Stepwise changes to a minibinder against pyridoxamine 5'-phosphate oxidase

The target is pyridoxamine 5'-phosphate oxidase from Pseudomonadota.

Target sequence: MMDSSLKEKIIDIIDKTDDMTIATQRPDGFPQATTVSYVNDGTTIYFGTTDDAQKARNIDRDNKVSATINRPYSTWEDIVGLSLGGHAHRVTDKDEFDRIGALMMKKFPQIQNYEGFSDTPLSIFRVDPVVFSVLDYTQGFGHTETAKV

Starting binder sequence: SMFLPGMFSMAAEQVDDPDLKEALLSLSRRLSGSDDSDRIIKEAVKILKKVKSPDPEVIQLKEVLKKFYRRAKRRARERGDDSFSEDDLEGLV

Here is the predicted structure of the unmutated complex.
Amino acid sequence: MMDSSLKEKIIDIIDKTDDMTIATQRPDGFPQATTVSYVNDGTTIYFGTTDDAQKARNIDRDNKVSATINRPYSTWEDIVGLSLGGHAHRVTDKDEFDRIGALMMKKFPQIQNYEGFSDTPLSIFRVDPVVFSVLDYTQGFGHTETAKV
Amino acid sequence: SMFLPGMFSMAAEQVDDPDLKEALLSLSRRLSGSDDSDRIIKEAVKILKKVKSPDPEVIQLKEVLKKFYRRAKRRARERGDDSFSEDDLEGLV
Repeated sequence: MMDSSLKEKIIDIIDKTDDMTIATQRPDGFPQATTVSYVNDGTTIYFGTTDDAQKARNIDRDNKVSATINRPYSTWEDIVGLSLGGHAHRVTDKDEFDRIGALMMKKFPQIQNYEGFSDTPLSIFRVDPVVFSVLDYTQGFGHTETAKV
Repeated sequence: SMFLPGMFSMAAEQVDDPDLKEALLSLSRRLSGSDDSDRIIKEAVKILKKVKSPDPEVIQLKEVLKKFYRRAKRRARERGDDSFSEDDLEGLV
């Protein structure tokens, strides 16, 4: 069970960042790490990709994923970020799909400027975290906290 | 577009007039289920002109709709259809 203070910190990190690097498992055993733009609802994270993207196929085969979300920093004393482990699922519920699509346009309005992209259907994936590791060097060099969801 | 149906639904939540709210929800459903989204976008412009809301989500939808309308206009013109006009966008935002 996650401490409410730590949960608020985790959500604050997720709310204030735009991109995550997600690791998915290739059939040949190598991880694939890719940077994606995301939206969130609390600690639940969503991203879009094309149906046939390698990461989409990887998740359809084995939905265990990891990801990192890191704020930019100028000095090491400012390092704040997190890593997570969780499960990814293709969103198939129509109302959930539409809600997340609207959140994506709200967070990334630049999508509207790319006709091919904004007009092409994407798959949406939901990442449900089960564990977080939070780095917060503002509380001391190397400071980390771990939470189970 | 996969983005428009949700945007119309969210805009409808910000509208008190029940006829306009239902019109926006109807557009959302039709955009989800139709291959002829350009015609629906033309109708959507007419409906959104009637929506007077300062809500940022409504304003964003109007701005996005202008871009989709212009794309629909270009596609229509490529097939010889001049029924889309830039004048239709006057007063939208």

However plausible they look, the structures and binding effects described here are computed predictions, not measurements.

The first step is Phe68Arg, in helix 4 of the binder, where the phenylalanine only grazes the target's Ser118 and Asp119. The swap is predicted to render the binder far less potent than its parent, the starting design. The variant has no dependable bound arrangement and is dropped. Since the ring makes so little contact, it may matter partly by supporting the binder's own fold, a job that suits a charged side chain poorly.

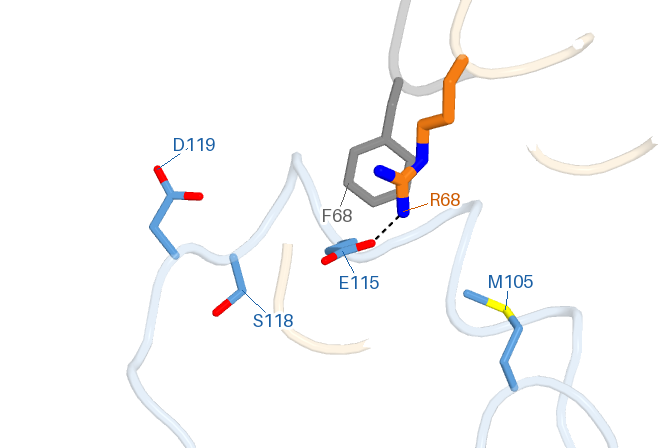
Phe68Arg, with the old side chain in gray, the new one in orange, and target residues Met105, Glu115, Ser118 and Asp119 in blue. In every panel, a dashed line is a polar contact in that particular model; the text counts only contacts that most of the models share.

Next come Phe3Ile and Lys42Ala. Phe3, in binder helix 1, rests against the target's Gly101, Met104, Met105, Ile111 and Ser118, while Lys42, in helix 3, has no lasting target contact. With these swaps the predicted affinity rises, and the variant becomes the parent.

Ile3 covers a smaller patch, target Gly101 and Met105, and the binder shifts. Its Gln60 and Glu63 gain hydrogen bonds to target Gln112, and its Val64 meets target Phe117. In exchange, its Ser1 loses a hydrogen bond to the target's Ser118 backbone, and its Met2 leaves target Phe97 and Leu122. A smaller residue at position 3 may let helix 4 seat better, though the two swaps cannot be credited separately.

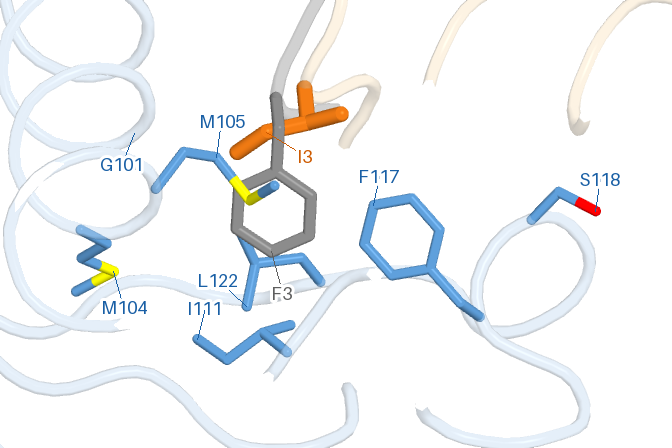
Phe3Ile among target residues including Gly101, Met104, Met105, Ile111 and Ser118.

The following step pairs Met10Ile in helix 1 with Glu63His in helix 4. The methionine lies against target Ala102, and the glutamate hydrogen-bonds to target Gln112. The computed effect on binding, judged against the parent, is a large reduction, with no reliable placement of the binder. Isoleucine may lack methionine's flexible reach, or histidine may miss the hydrogen bond.

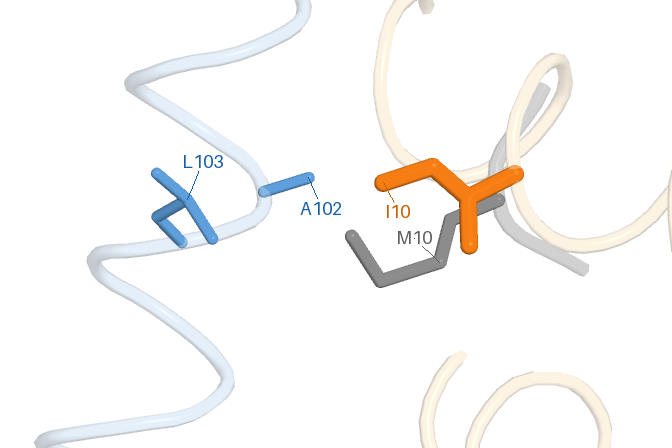
Met10Ile beside target residues Ala102 and Leu103.

Gly6Asp and Lys67Arg are then made together. Gly6, in binder helix 1, brushes the target's Asp98 and Ala102. Lys67, in helix 4, lies along target Gln112 and Phe117 and hydrogen-bonds to the Gln112 backbone. The pair is expected to leave the binder much less potent than the parent. No trustworthy complex emerges, and both a new acid near target Asp98 and the broader tip of arginine are plausible causes.

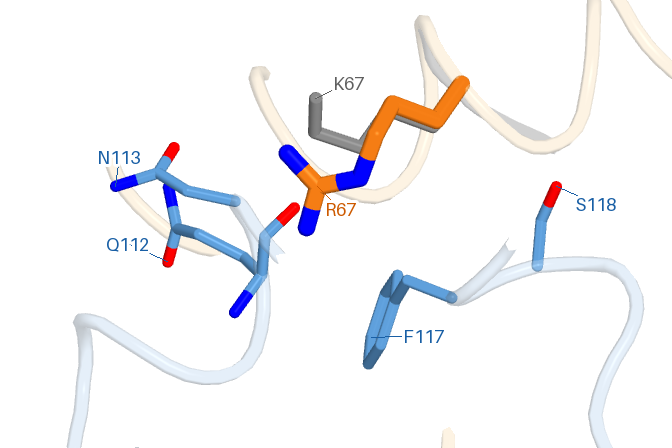
Lys67Arg, laid onto the parent's pose, with target residues Gln112, Asn113, Phe117 and Ser118.

Val64Glu and Phe68Arg change neighbouring turns of helix 4. In the parent, the valine contacts target Gln112 and Phe117, and the phenylalanine now sits against target Phe117 and Ser118. With these swaps the modelled affinity falls steeply, and the binder's position becomes uncertain. The likely cost is placing charges where nonpolar side chains covered the target's Phe117 ring. Phe68Arg was already damaging in the starting design, so the share due to Val64Glu is unknown.

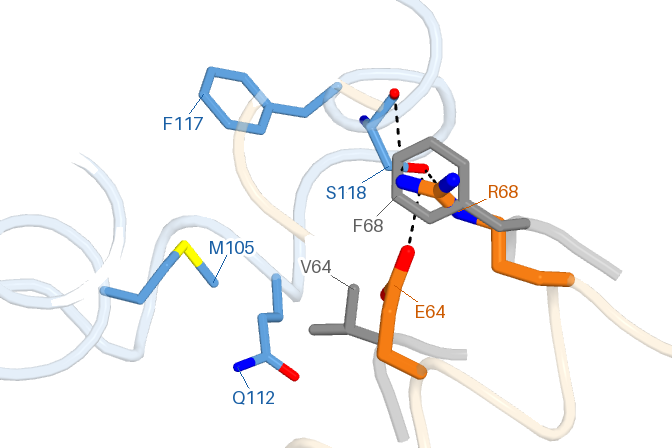
Val64Glu and Phe68Arg with target residues Met105, Gln112, Phe117 and Ser118.

Now Gly6Asp is made alone, at the helix 1 glycine that skims target Asp98 and Ala102. Its predicted effect, relative to the parent, is a large reduction in binding. There are no dependable new contacts to inspect, but the carboxylate could be repelled by target Asp98, or there may simply be no room for a side chain.

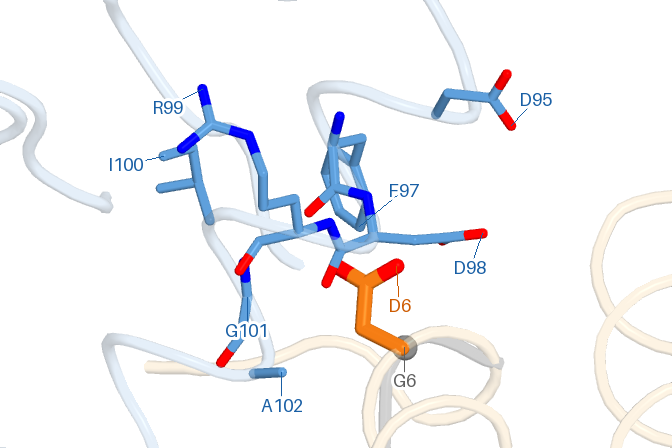
Gly6Asp, laid onto the parent's pose, with target residues including Phe97, Asp98, Gly101 and Ala102.

The next step combines Ile3Met with Arg74Tyr. The binder's Ile3 nestles against target Gly101 and Met105, and its Arg74, in helix 4, forms a salt bridge with target Asp119. By prediction, the swaps make the binder far less potent than the parent, without a well-defined complex. Tyrosine cannot supply the charge for that bridge, and methionine may fit less snugly than the stiffer isoleucine. Either could be responsible.

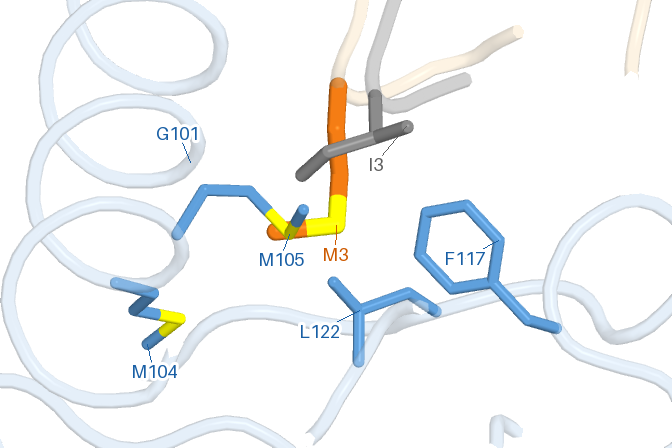
Ile3Met with target residues Gly101, Met104, Met105, Phe117 and Leu122.

Gly6Arg and Val64Leu enlarge a residue on each of helices 1 and 4. The glycine lightly touches target Asp98 and Ala102, and the valine leans on target Gln112 and Phe117. With both in place, the computed affinity drops sharply and no convincing binding mode remains. Arginine might have paired with target Asp98, so crowding at position 6 would explain both residues tried there better than charge would, although the leucine could also be the cause here.

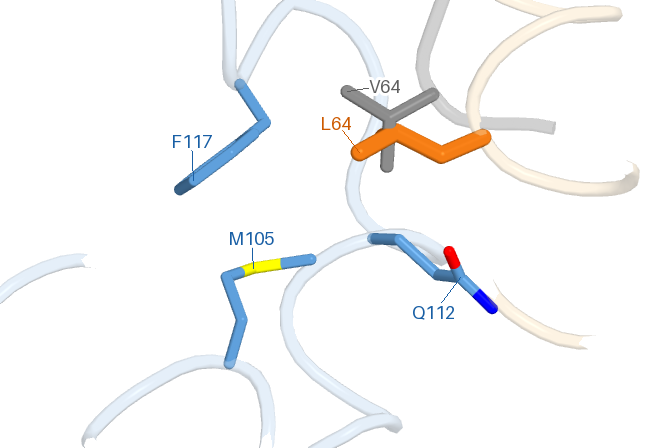
Val64Leu with target residues Met105, Gln112 and Phe117.

Gln60Ile and Phe68Glu follow, both in helix 4. The glutamine lies against target Met105 and hydrogen-bonds to its backbone and to target Gln112, while the phenylalanine covers target Phe117 and Ser118. The expected effect on binding is a severe reduction from the parent, and the binder cannot be placed with any assurance. Isoleucine gives up the hydrogen bonds, but glutamate alone might account for the loss, since it removes the ring and brings an acid near target Asp119.

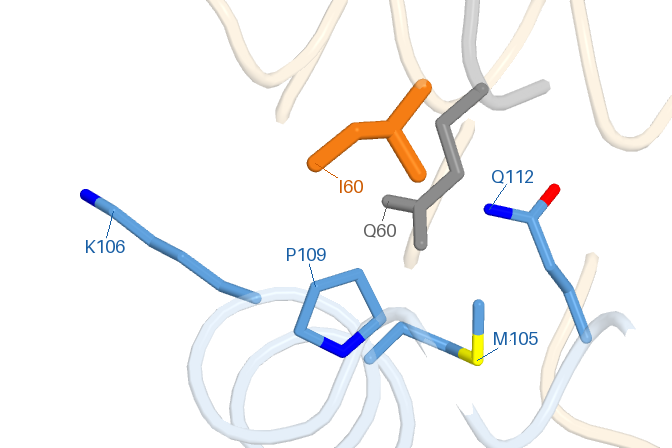
Gln60Ile with target residues Met105, Lys106, Pro109 and Gln112.

Pro5Asp is then paired with Val64Leu. The proline, in binder helix 1, just reaches target Asp98, and the valine sits on target Gln112 and Phe117. These swaps are predicted to leave the binder much less potent than the parent, with its docking unresolved. Both variants carrying Leu64 fare badly, which hints at a tight space, but each also has a swap near target Asp98 that could explain the result.

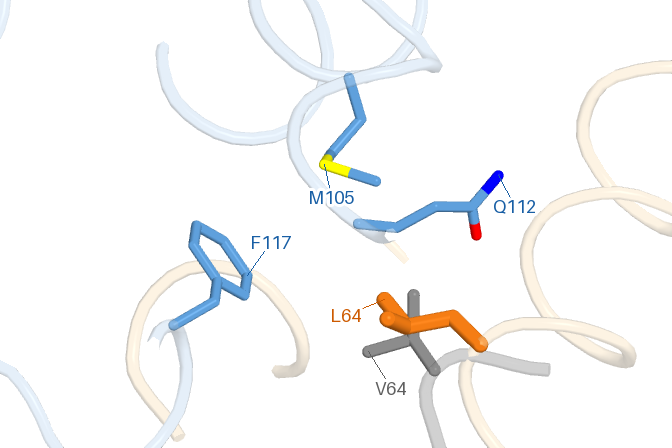
Val64Leu next to target residues Met105, Gln112 and Phe117.

Lys67Asn changes only the helix 4 lysine that runs along target Gln112 and Phe117 and bonds to the Gln112 backbone. With this swap the predicted affinity falls far below the parent's, and no secure pose is found. Asparagine is probably too short to reach the backbone, and it puts a polar amide where lysine offers a hydrocarbon stem.

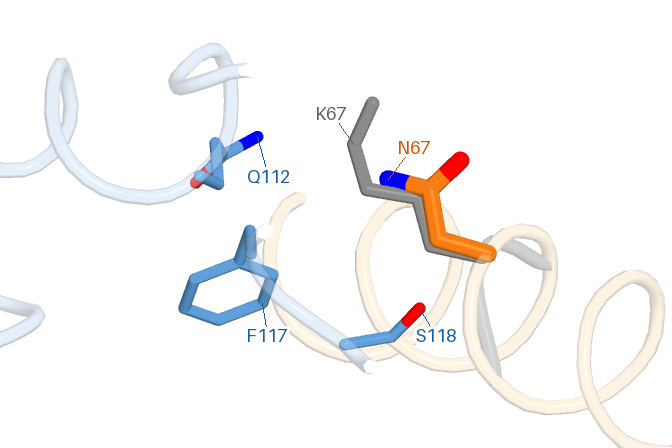
Lys67Asn, laid onto the parent's pose, with target residues Gln112, Phe117 and Ser118.

Lys67Thr puts a short, branched residue in place of the same lysine beside target Gln112 and Phe117. The modelled effect on binding is a reduction from the parent, though a milder one than with asparagine. Thr67 makes only glancing contact with target Gln112, Phe117 and Ser118, and the binder's Glu63 loses its hydrogen bond to target Gln112. The lysine may therefore both touch the target and steady the glutamate one turn away.

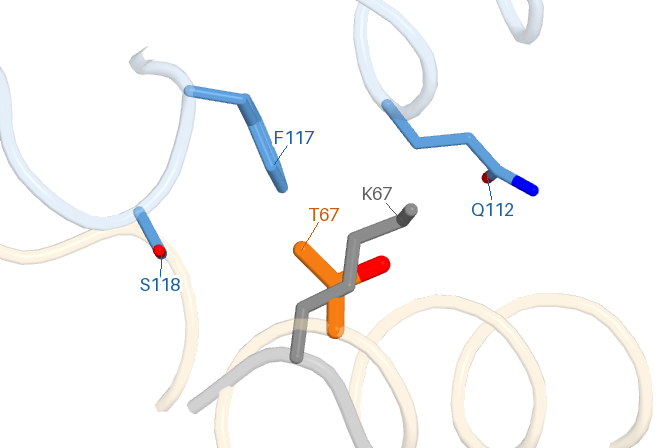
Lys67Thr with target residues Gln112, Phe117 and Ser118.

Lys67Arg, now by itself, keeps the positive charge at this contact with target Gln112 and Phe117. It is predicted to render the binder far less potent than the parent, and it yields no reliable complex. Charge alone is apparently not enough. Taken together, the replacements suggest that the site prefers lysine's long, slender shape, so Lys67 stays.

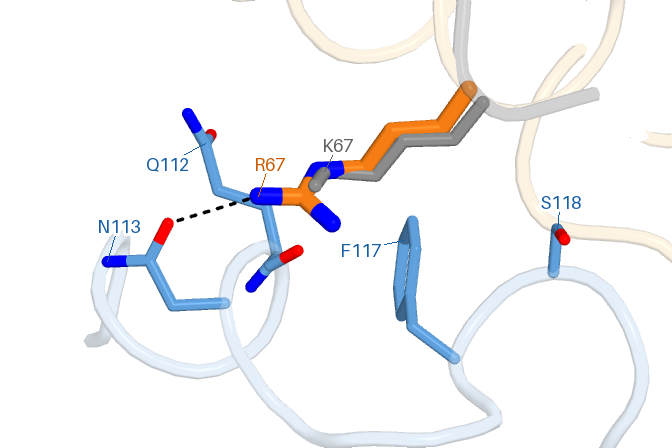
Lys67Arg with target residues Gln112, Asn113, Phe117 and Ser118.

Gln60Thr shortens the helix 4 residue that contacts target Met105 and hydrogen-bonds to its backbone and to target Gln112. With this swap the computed affinity rises greatly, and the variant becomes the parent, keeping Phe3Ile and Lys42Ala.

Thr60 gives up those hydrogen bonds and rests on target Pro109. The binder's Met10 gains contact with target Leu103 and Lys106, and its Glu57 now packs against that lysine too, while its Lys67 loses the bond to the target's Gln112 backbone. A compact side chain at position 60 probably lets the binder settle closer around target Lys106, with the added packing outweighing the lost bonds. The earlier isoleucine is also branched, but it is larger and came with Phe68Glu, so it is no clean comparison.

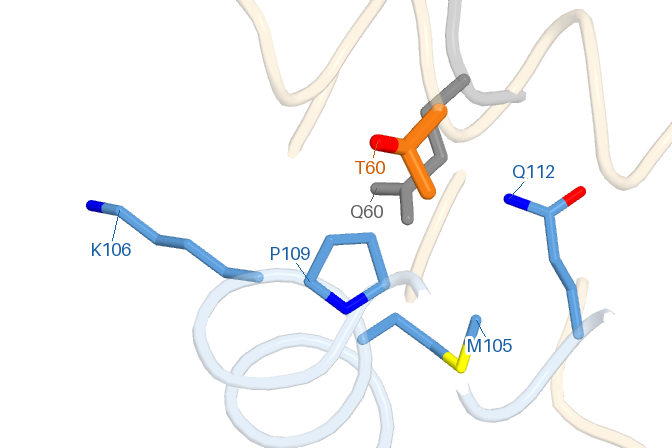
Gln60Thr with target residues Met105, Lys106, Pro109 and Gln112.

On this parent, Glu57Tyr and Glu63Val replace two acids in helix 4. The first lies against target Lys106 in a salt bridge, and the second hydrogen-bonds to target Gln112. The predicted effect on binding is a large reduction, leaving the binder without a clear position. Tyrosine cannot keep the ion pair and a valine side chain cannot hydrogen-bond, so losing either or both is the likely reason.

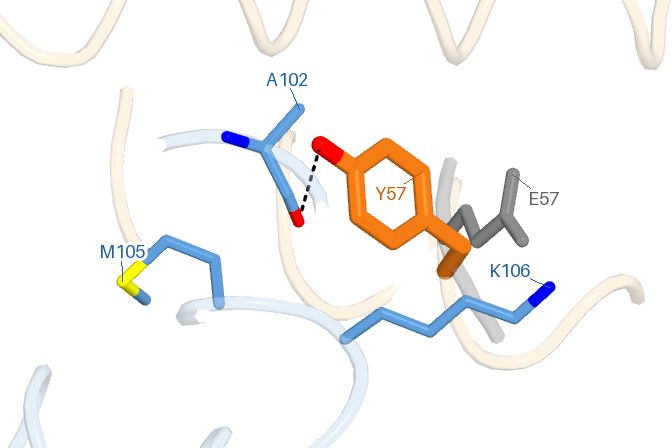
Glu57Tyr with target residues Ala102, Met105 and Lys106.

Ile3Val and Glu57Val alter the helix 1 isoleucine on target Gly101 and Met105 and the helix 4 glutamate paired with target Lys106. The swaps are expected to make the binder much less potent than the parent, and no credible complex results. Valine may underfill the space at position 3. The salt bridge is also removed in both variants at position 57, which suggests that it matters, though neither tests it alone.

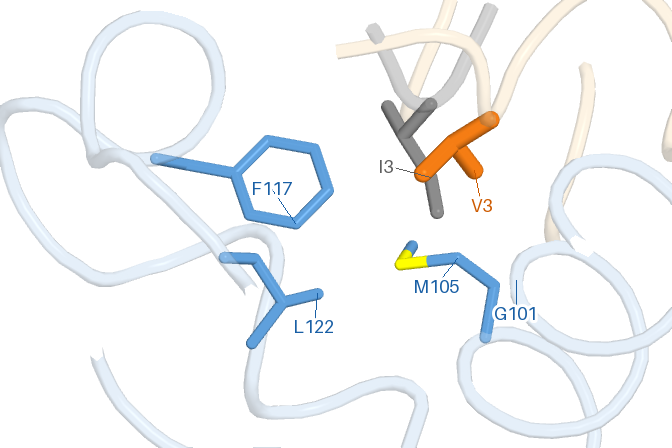
Ile3Val with target residues Gly101, Met105, Phe117 and Leu122.

Ser1Ile changes the loop residue at the binder's N terminus, which touches target Phe97 in the parent. With this swap the modelled affinity falls heavily, the bound arrangement is no longer well defined, and the parent is kept. The contacts do not explain this, since isoleucine would ordinarily suit an aromatic neighbour.

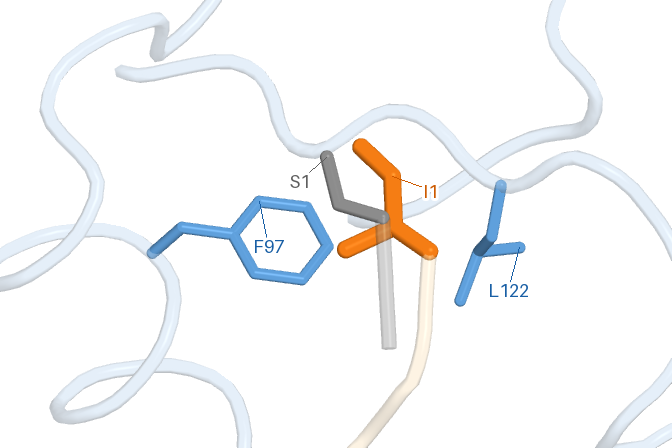
Ser1Ile with target residues Phe97 and Leu122.

The best design overall carries Phe3Ile, Lys42Ala and Gln60Thr. It is predicted to bind far better than the starting design, and its interface is modelled with confidence.

Final binder sequence: SMILPGMFSMAAEQVDDPDLKEALLSLSRRLSGSDDSDRIIAEAVKILKKVKSPDPEVITLKEVLKKFYRRAKRRARERGDDSFSEDDLEGLV

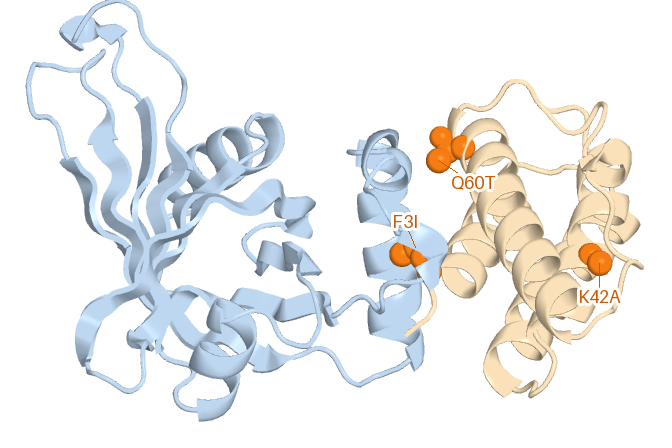
The whole final complex, with the target in pale blue, the binder in pale orange, and the side chains changed by Phe3Ile, Lys42Ala and Gln60Thr as orange spheres.

The predictions favor a binder that meets this target mainly through helices 1 and 4. Helix 1 supplies nonpolar packing, with a medium-sized isoleucine at position 3 against target Gly101 and Met105, Met7 on target Met105, and Met10 reaching target Ala102, Leu103 and Lys106. On helix 4, the clearest gain is a compact threonine at position 60 against target Pro109. The binder's Val64 and Phe68 give target Phe117 a nonpolar cover, and its slender Lys67 lies along target Gln112.

Around that packing, the favored design keeps matching polar partners: binder Glu57 for target Lys106, Glu63 for target Gln112, Arg71 for the target's Ser118 backbone, Arg74 for target Asp119, and Ser32 for target Lys94. None of these is changed in isolation, so their individual worth is uncertain.

The predictions argue most directly against isoleucine at binder position 1, aspartate in place of Gly6, arginine at 68, and asparagine, threonine or arginine at 67. Paired swaps add a weaker warning against bulk or charge at 64 and against removing the salt bridges. Overall, they favor side chains that fit closely, even at the price of a hydrogen bond.